# Minibinder mutations against a DUF4261 domain-containing protein

The target is a DUF4261 domain-containing protein from Planctomycetota.

Target sequence: MPFSNPFRRSKSADAKPSGNAAENSEDPTRHCFVLCEHAQPGDLSEADQIVAEVFGPGYSADTSEPKVISVMHGKETVGFLAHMPAPIPEGEAEENAAGNFLWPDGKEKVAQHQSHIIVTNVGGSSESAIGSALTVSRLALVALRLYDGMGVYWGNASVCNSREVFESFCEDMSEEQLPVPAWLRFQFGPASENEIGVYTLGMRQFGLMELEVDRCSMDLGELFEFVSNLAHYLILSGPVIEDGNTVGGSEEERILVRHRPSMIEKSRKVYKIVFE

Starting binder: DDDDDDDEEERERERREQEEEYIEVLKLFLKIFLKNLDNSDDDDGDNDERRRRLVADFEEALIAVARVFFKGDYDDTDDIRELIRKLLEEVEED

Computed backbone of the complex, before any changes:
């Protein structure tokens, strides 16, 4: 469920000027990788059917080049699926699969990949960052089914999700119902004996600061849901949460958000979520 | 005879071979994209401006991919953009 509208509360005397958003956003995501256990691509004869099921009528696959499938909308190229019969070099996918609580054995599973699909969205300049991420997600869904992929490495968020989890996040996705956990790394860790923290990687794909919690007594699933919902709201609404604003699901649940240096990269500001 | 040095040389050679394959993939992307663009040509309106915009968007997508492919060999986006531009010229000559 999308997060409720946040309240903008009193500004402190030290409030950051509202028109001074940081210019350190990254480019919109235009690619990801689908990881495959088998070195060879297998039977690609269902490409047209799979593209039509994922994208809808009017979309098709051009398989005339065996190494690269073109996903087409009429005469326009939407994107490419390029088969690489080797693992992603340097153990990069394995390292970025580590630490995902949604895929506890992900590093070990990803270490078994023997090939990968380079998924590339070649959409036009008018496509928003959200639109691009949705298209890359649809292209990845095609690749997962067509190449029997084990998972998706979303490089701009340093995260790997299993096929099953990625497909679940993308179920019913739309411009209003975003598969945010597929696009972000959520890195949880202990903060104290009964508290945990979290930071995200990937909000910058949308020109936004990352989200961080230094400490919280919520359980991991509750914190994941809260941060996912807040990310969803911010991605749809833009940078509308000012330093010192509060957010919450009700008037009794007012949670402070500050613009503060990141715990992992002190030169960057983040949305620091403060639970009391 | 130092096995550690031999292992590092073999990994570097394998990395370079993979980067050459990535360059071939980038060339193939460019070739297919340009062929599809020519096949979809609209005879009306601002075909030249539409074509330039689509090529520019495609170049942005390829730059993002190339950053992943060659992150250790290119320190900034201008070097990667020059690589993509040279590959585009090479493909157009064919």
């Amino acid at each position: 469920m999308p997060f409720s509208n946040p309240f903008r509360r009193s500004k402190s005397a030290d409030a950051k000027p509202s028109g001074n958003a940081a210019e350190n956003s990254e480019d919109p995501t235009r690619h990801c990788f689908v990881l495959c256990e088998h070195a060879q691509p297998g039977d690609l004869s269902e490409a047209d059917q799979i593209v039509a099921e994922v994208f809808g009528p009017g979309y098709s696959a051009d398989t005339s080049e065996p190494k690269v499938i073109s996903v087409m909308h009429g005469k326009e190229t939407v994107g490419f699926l390029a088969h690489m019969p080797a693992p992603i070099p340097e153990g990069e996918a394995e390292e970025n699969a580590a630490g995902n609580f949604l895929w506890p054995d992900g590093k070990e599973k990803v270490a078994q990949h023997q090939s990968h699909i380079i998924v590339t969205n070649v959409g036009g300049s008018s496509e928003s960052a959200i639109g691009s991420a949705l298209t890359v997600s649809r292209l990845a869904l095609v690749a997962l089914r067509l190449y029997d992929g084990m998972g998706v490495y979303w490089g701009n968020a340093s995260v790997c999700n299993s096929r099953e989890v990625f497909e679940s996040f993308c179920e019913d996705m739309s411009e209003e119902q975003l598969p945010v956990p597929a696009w972000l790394r959520f890195q949880f860790g202990p903060a104290s004996e009964n508290e945990i923290g979290v930071y995200t990687l990937g909000m910058r794909q949308f020109g936004l600061m990352e989200l961080e919690v230094d400490r919280c007594s919520m359980d991991l699933g509750e914190l994941f849901e809260f941060v996912s919902n807040l990310a969803h709201y911010l991605i749809l609404s833009g940078p509308v949460i000012e330093d010192g604003n509060t957010v919450g699901g009700s008037e009794e649940e007012r949670i402070l958000v500050r613009h503060r240096p990141s715990m992992i990269e002190k030169s960057r500001k983040v949305y620091k979520i403060v639970f009391e | 005879d130092d096995d550690d040095d031999d292992d590092e040389e073999e990994r570097e050679r394998e990395r370079r071979e993979q980067e050459e394959e990535y360059i071939e993939v980038l060339k193939l992307f460019l070739k297919i994209f340009l062929k599809n663009l020519d096949n979809s040509d609209d005879d009306d309106g601002d075909n030249d401006e539409r074509r330039r915009r689509l090529v520019a968007d495609f170049e942005e997508a390829l730059i993002a991919v190339a950053r992943v492919f060659f992150k250790g060999d290119y320190d900034d986006t201008d070097d990667i953009r020059e690589l993509i531009r040279k590959l585009l010229e090479e493909v157009e000559e064919d």

All structures and binding outcomes here are predictions from a modelled interface, not measurements.

## Design 1: Tyr32, Glu36, Ile58, Val69

The binder receives tyrosine in place of Ile32, glutamate in place of Asn36, isoleucine in place of Phe58 and valine in place of Phe69. The calculation disfavors this against the starting binder, which remains the reference. Originally, Ile32 and Phe58 meet target Phe80 from the first and second helices, respectively. The variant cannot be placed reliably, leaving the cause unresolved.

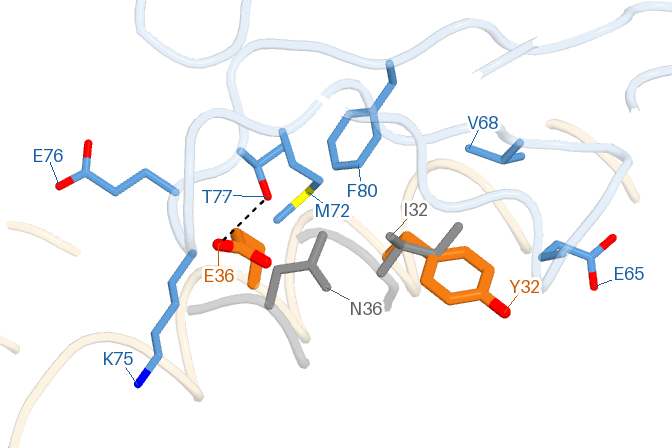
Tyr32 and Glu36 (orange) replace isoleucine and asparagine (gray) near target Val68, Thr77 and Phe80 (blue). The close-ups each come from a single predicted structure, whose polar contacts are dashed; a bond that most other predictions lack is treated as absent in the text.

## Design 2: Val64

Valine in place of Ala64 is predicted to be deleterious. This second-helix alanine only grazes target His31. A branched side chain may crowd that spot, but no dependable pose confirms it.

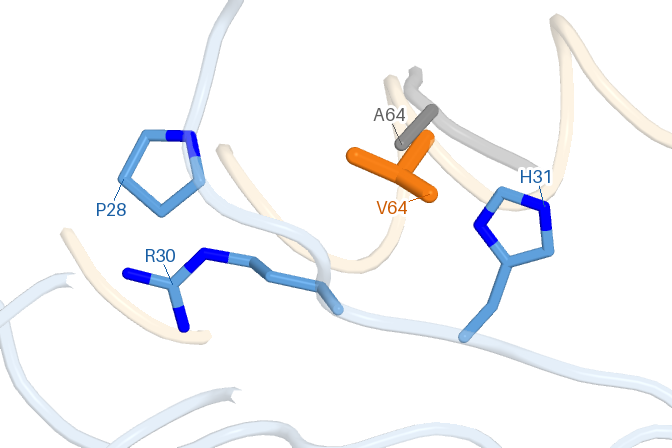
Valine in place of Ala64, overlaid on the reference pose near target Pro28, Arg30 and His31.

## Design 3: Met33, Asn58, Asp60, Thr61

With methionine in place of Phe33, asparagine in place of Phe58, aspartate in place of Glu60 and threonine in place of Ala61, the modelled interface deteriorates. Both original phenylalanines lie against target Phe80, so lost aromatic packing is plausible, although the new contacts are uncertain.

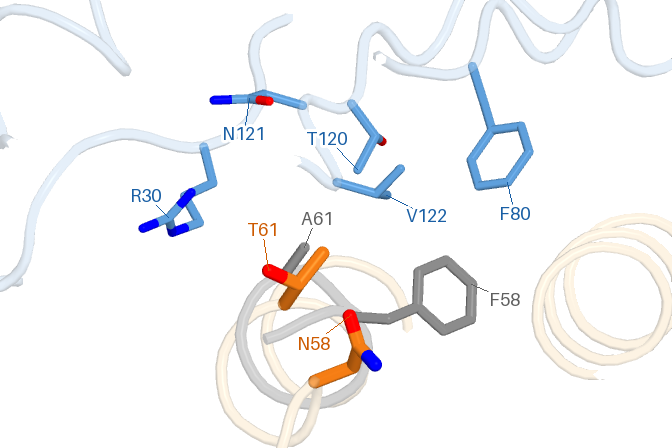
Mutations to Thr61 and Asn58 near target Arg30, Phe80 and Val122.

## Design 4: Glu36

Glutamate in place of Asn36, now alone, is expected to reduce affinity. The asparagine, late in the first helix, hydrogen-bonds to target Thr77. A longer, charged side chain may suit that partner poorly, though the variant has no trustworthy pose.

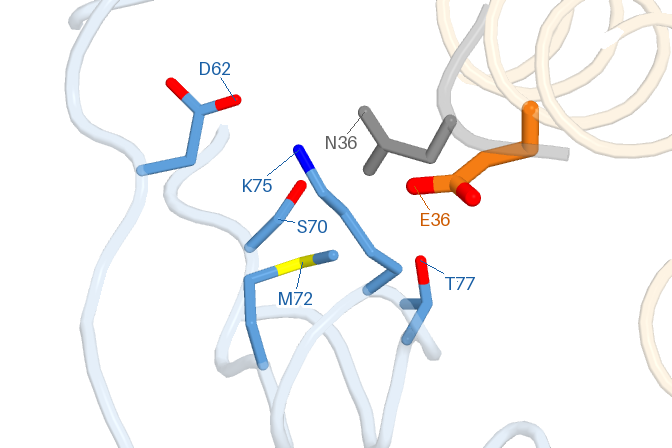
Glutamate in place of Asn36 near target Lys75 and Thr77.

## Design 5: Tyr28, His39, Gln53, Leu69

This design has tyrosine in place of Leu28, histidine in place of Asn39, glutamine in place of Arg53 and leucine in place of Phe69. The predicted effect is negative. Leu28 originally rests against target Glu65, Lys67 and Val68, and Phe69 against target Phe33 and Ile118. With the new arrangement uncertain, contacts cannot explain the result.

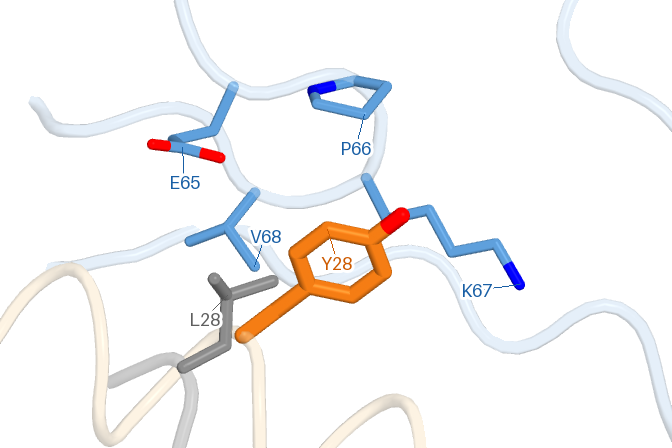
Tyrosine in place of Leu28 near target Glu65, Lys67 and Val68.

## Design 6: Phe28, Tyr29, Ile50, Tyr64

Phenylalanine in place of Leu28, tyrosine in place of Phe29, isoleucine in place of Arg50 and tyrosine in place of Ala64 are jointly disfavored by the calculation. No reliable pose emerges. Isoleucine cannot keep Arg50's salt bridge to target Glu76, and Tyr29's hydroxyl may be unwelcome beside nonpolar target Val68, Phe80 and Ile118.

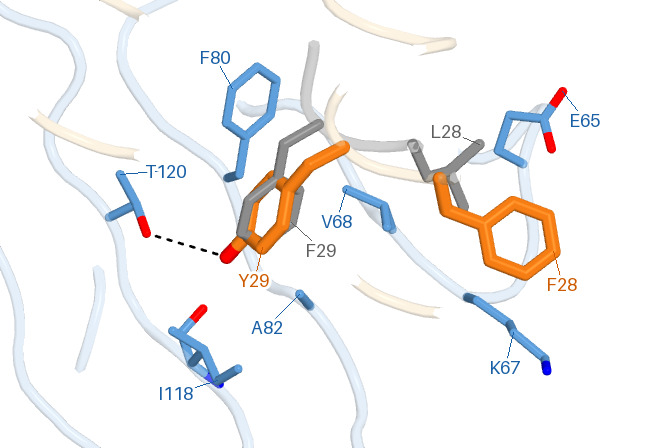
Mutations to Tyr29 and Phe28 near target Val68, Phe80 and Ile118.

## Design 7: Leu69

Leucine in place of Phe69, by itself, is strongly favored by the calculation and gives the new reference. At this end of the second helix, leucine keeps the contact with target Ile118 but leaves target Phe33, which binder Val65 now meets. Binder Glu24 gains a salt bridge to target Lys67 and binder Phe33 reaches target Val122, while contacts with target Pro89 and Ser125 are lost. The smaller side chain may let the helices settle better. Design 5's other mutations apparently mask this benefit.

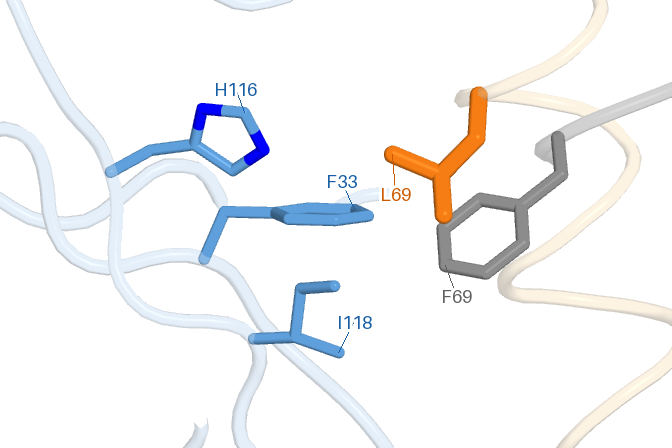
Leucine in place of Phe69 near target Phe33, His116 and Ile118.

## Design 8: Ala57

Alanine in place of Asp57 is predicted to be beneficial and is carried forward. The second-helix aspartate forms a salt bridge with target Arg30, which alanine merely brushes. However, binder Glu60 no longer sits close to target Asp27, so relief of charge repulsion may outweigh the lost bridge.

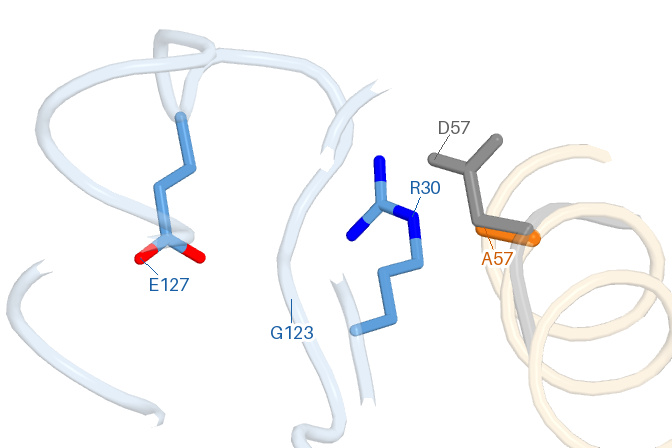
Alanine in place of Asp57 near target Arg30 and Gly123.

## Design 9: Tyr3, Ile28, Leu29, Lys61

With tyrosine in place of Asp3, isoleucine in place of Leu28, leucine in place of Phe29 and lysine in place of Ala61, the modelled interface improves. This becomes the reference.

Position 61 trades packing on target Arg30 for Thr29 and adds hydrogen bonding to target Asn121, including its backbone. Lysine's reach and terminal donor group suit that role. Position 28 extends from target Val68 to Glu65 and Lys67, while Leu29 keeps target Val68 and Phe80 but gives up Ala82 and Ile118. Position 3 makes no lasting contact. No mutation can be credited individually.

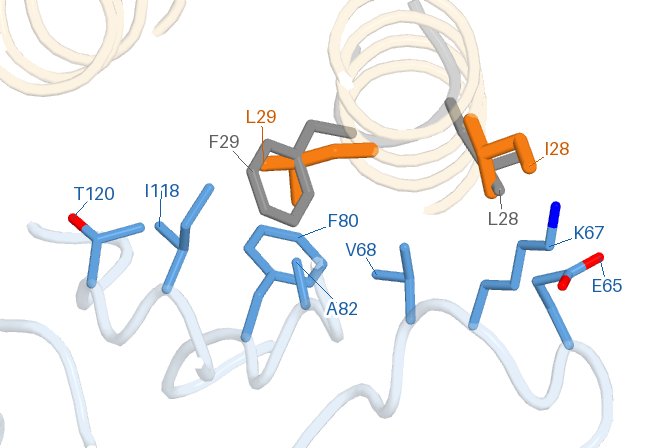
Mutations to Leu29 and Ile28 near target Glu65, Lys67, Val68 and Phe80.

## Design 10: Ile65

Isoleucine in place of Val65 is predicted to be neutral, so valine stays. Both contact target His31, Phe33 and Ile118 from the second helix. Isoleucine also reaches target Thr120, without evident benefit.

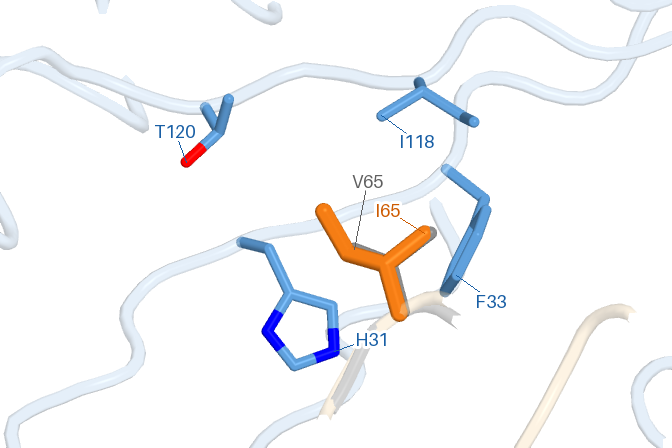
Isoleucine in place of Val65 near target His31, Phe33, Ile118 and Thr120.

## Design 11: Ile25

Isoleucine in place of Val25 leaves expected affinity about unchanged and is not kept. This first-helix position retains target Met84 and adds Pro85, but binder Ile32 loses target Phe80, perhaps cancelling the gain.

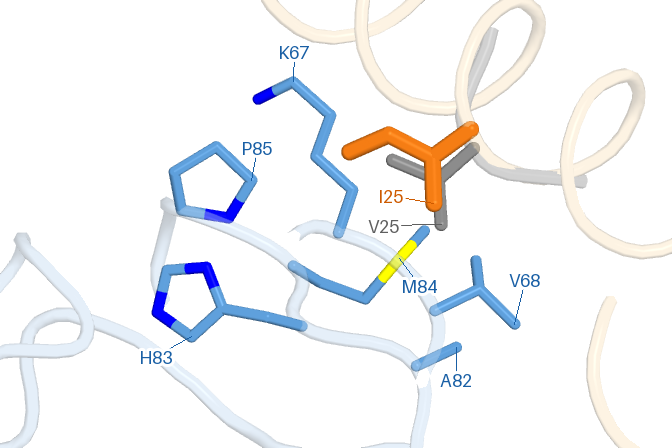
Isoleucine in place of Val25 near target Met84 and Pro85.

## Design 12: Tyr26, Val29, Met33, Leu61

Tyrosine in place of Leu26, valine in place of Leu29, methionine in place of Phe33 and leucine in place of Lys61 are together expected to reduce affinity sharply. Leu61 lies against target His31 and Thr120 but cannot supply lysine's hydrogen bonds. Position 26 loses target Met84 and position 33 loses target Val122, while Val29 keeps its partners. The binder shifts, and its Tyr22 hydrogen-bonds to target His116 instead of the Pro87 backbone. Any of these changes may contribute.

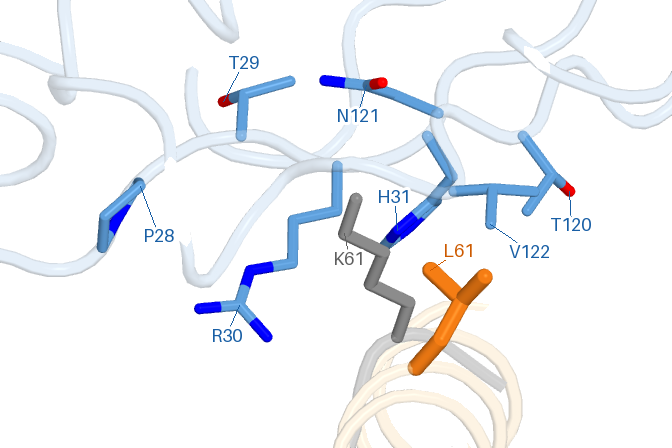
Leucine in place of Lys61 near target His31, Thr120 and Asn121.

## Design 13: Thr72

Threonine in place of Gly72 has little predicted effect, and the reference stands. This loop position goes from grazing target Glu90 to resting against it, probably too peripheral a contact to matter.

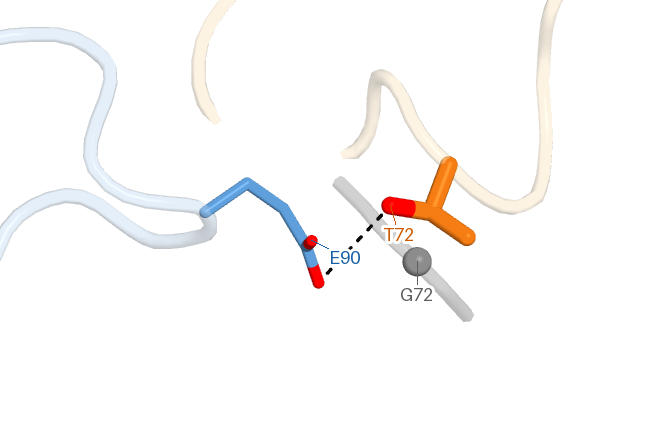
Threonine in place of Gly72 beside target Glu90.

## Design 14: Phe22, Phe26, Leu33, Met58

The binder takes phenylalanine in place of both Tyr22 and Leu26, leucine in place of Phe33 and methionine in place of Phe58. The combination is predicted to be neutral and is not retained. Phe22 loses the hydrogen bond to target Pro87 but gains packing against Pro89. The other replacements keep their partners, and Met58 adds target Val122. Preserved hydrophobic character may explain the tolerance.

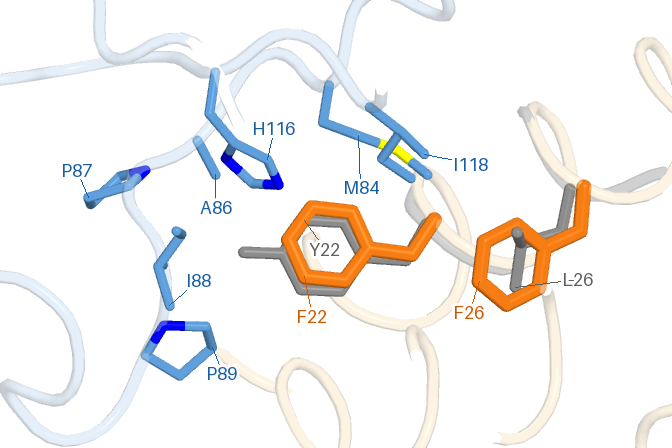
Mutations to Phe22 and Phe26 near target Met84, Pro87 and Pro89.

## Design 15: Leu25, Phe29, Leu33, Asn58

With leucine in place of both Val25 and Phe33, phenylalanine in place of Leu29 and asparagine in place of Phe58, the predicted effect is strongly negative. Position 58 exchanges packing against target Phe80 and Thr120 for a hydrogen bond to the target Gly123 backbone. Leu25 and Phe29 reach target Ala82, but binder Tyr22 loses target Ala86, Pro87 and His116. Lost hydrophobic cover at 58, or added bulk displacing Tyr22, could be responsible.

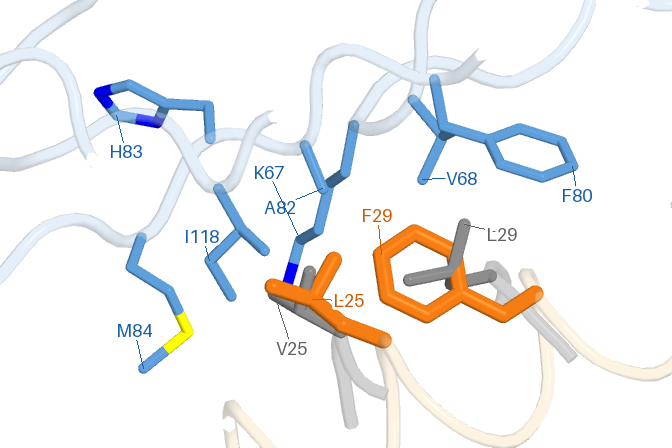
Mutations to Leu25 and Phe29 near target Val68, Ala82 and Met84.

## The final reference

Design 9 is the best overall, with a predicted interface far better than the start. It carries Tyr3, Ile28, Leu29, Ala57, Lys61 and Leu69.

Final binder: DDYDDDDEEERERERREQEEEYIEVLKILLKIFLKNLDNSDDDDGDNDERRRRLVAAFEEKLIAVARVLFKGDYDDTDDIRELIRKLLEEVEED

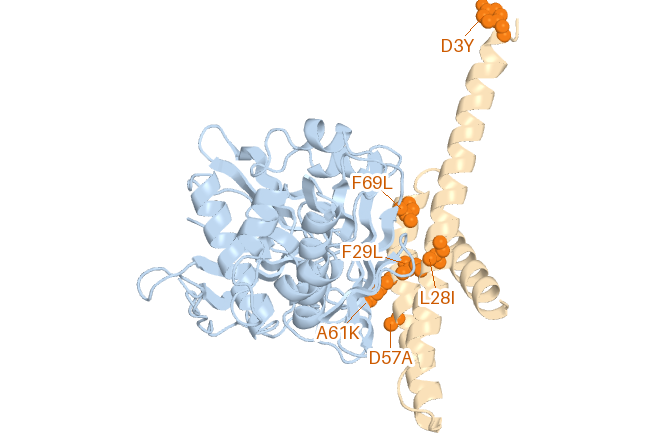
The final complex, with the target pale blue, the binder pale orange and mutated side chains as orange spheres.

## What the predictions favor

The predictions favor two helices presenting a hydrophobic face. On the first, binder Tyr22, Val25 and Leu26 cover target Met84, while aliphatic Ile28, Leu29 and Ile32 cover target Val68. Binder positions 33 and 58 suit sizeable nonpolar residues against target Phe80, and position 65 accepts valine or isoleucine. The clearest individual gains come from smaller side chains: leucine at 69 and alanine at 57.

Polar contacts border this face in the favored model: binder Glu24 with target Lys67, Asn36 with target Thr77, Lys61 with target Asn121 and Lys71 with target Glu92.

The calculations argue against glutamate at binder position 36 and valine at 64, at least in the starting design. Asparagine at 58, methionine at 33 and leucine at 61 are suspect, though tested only in combinations. Extra contact alone, as at 65 or 72, brings no predicted gain.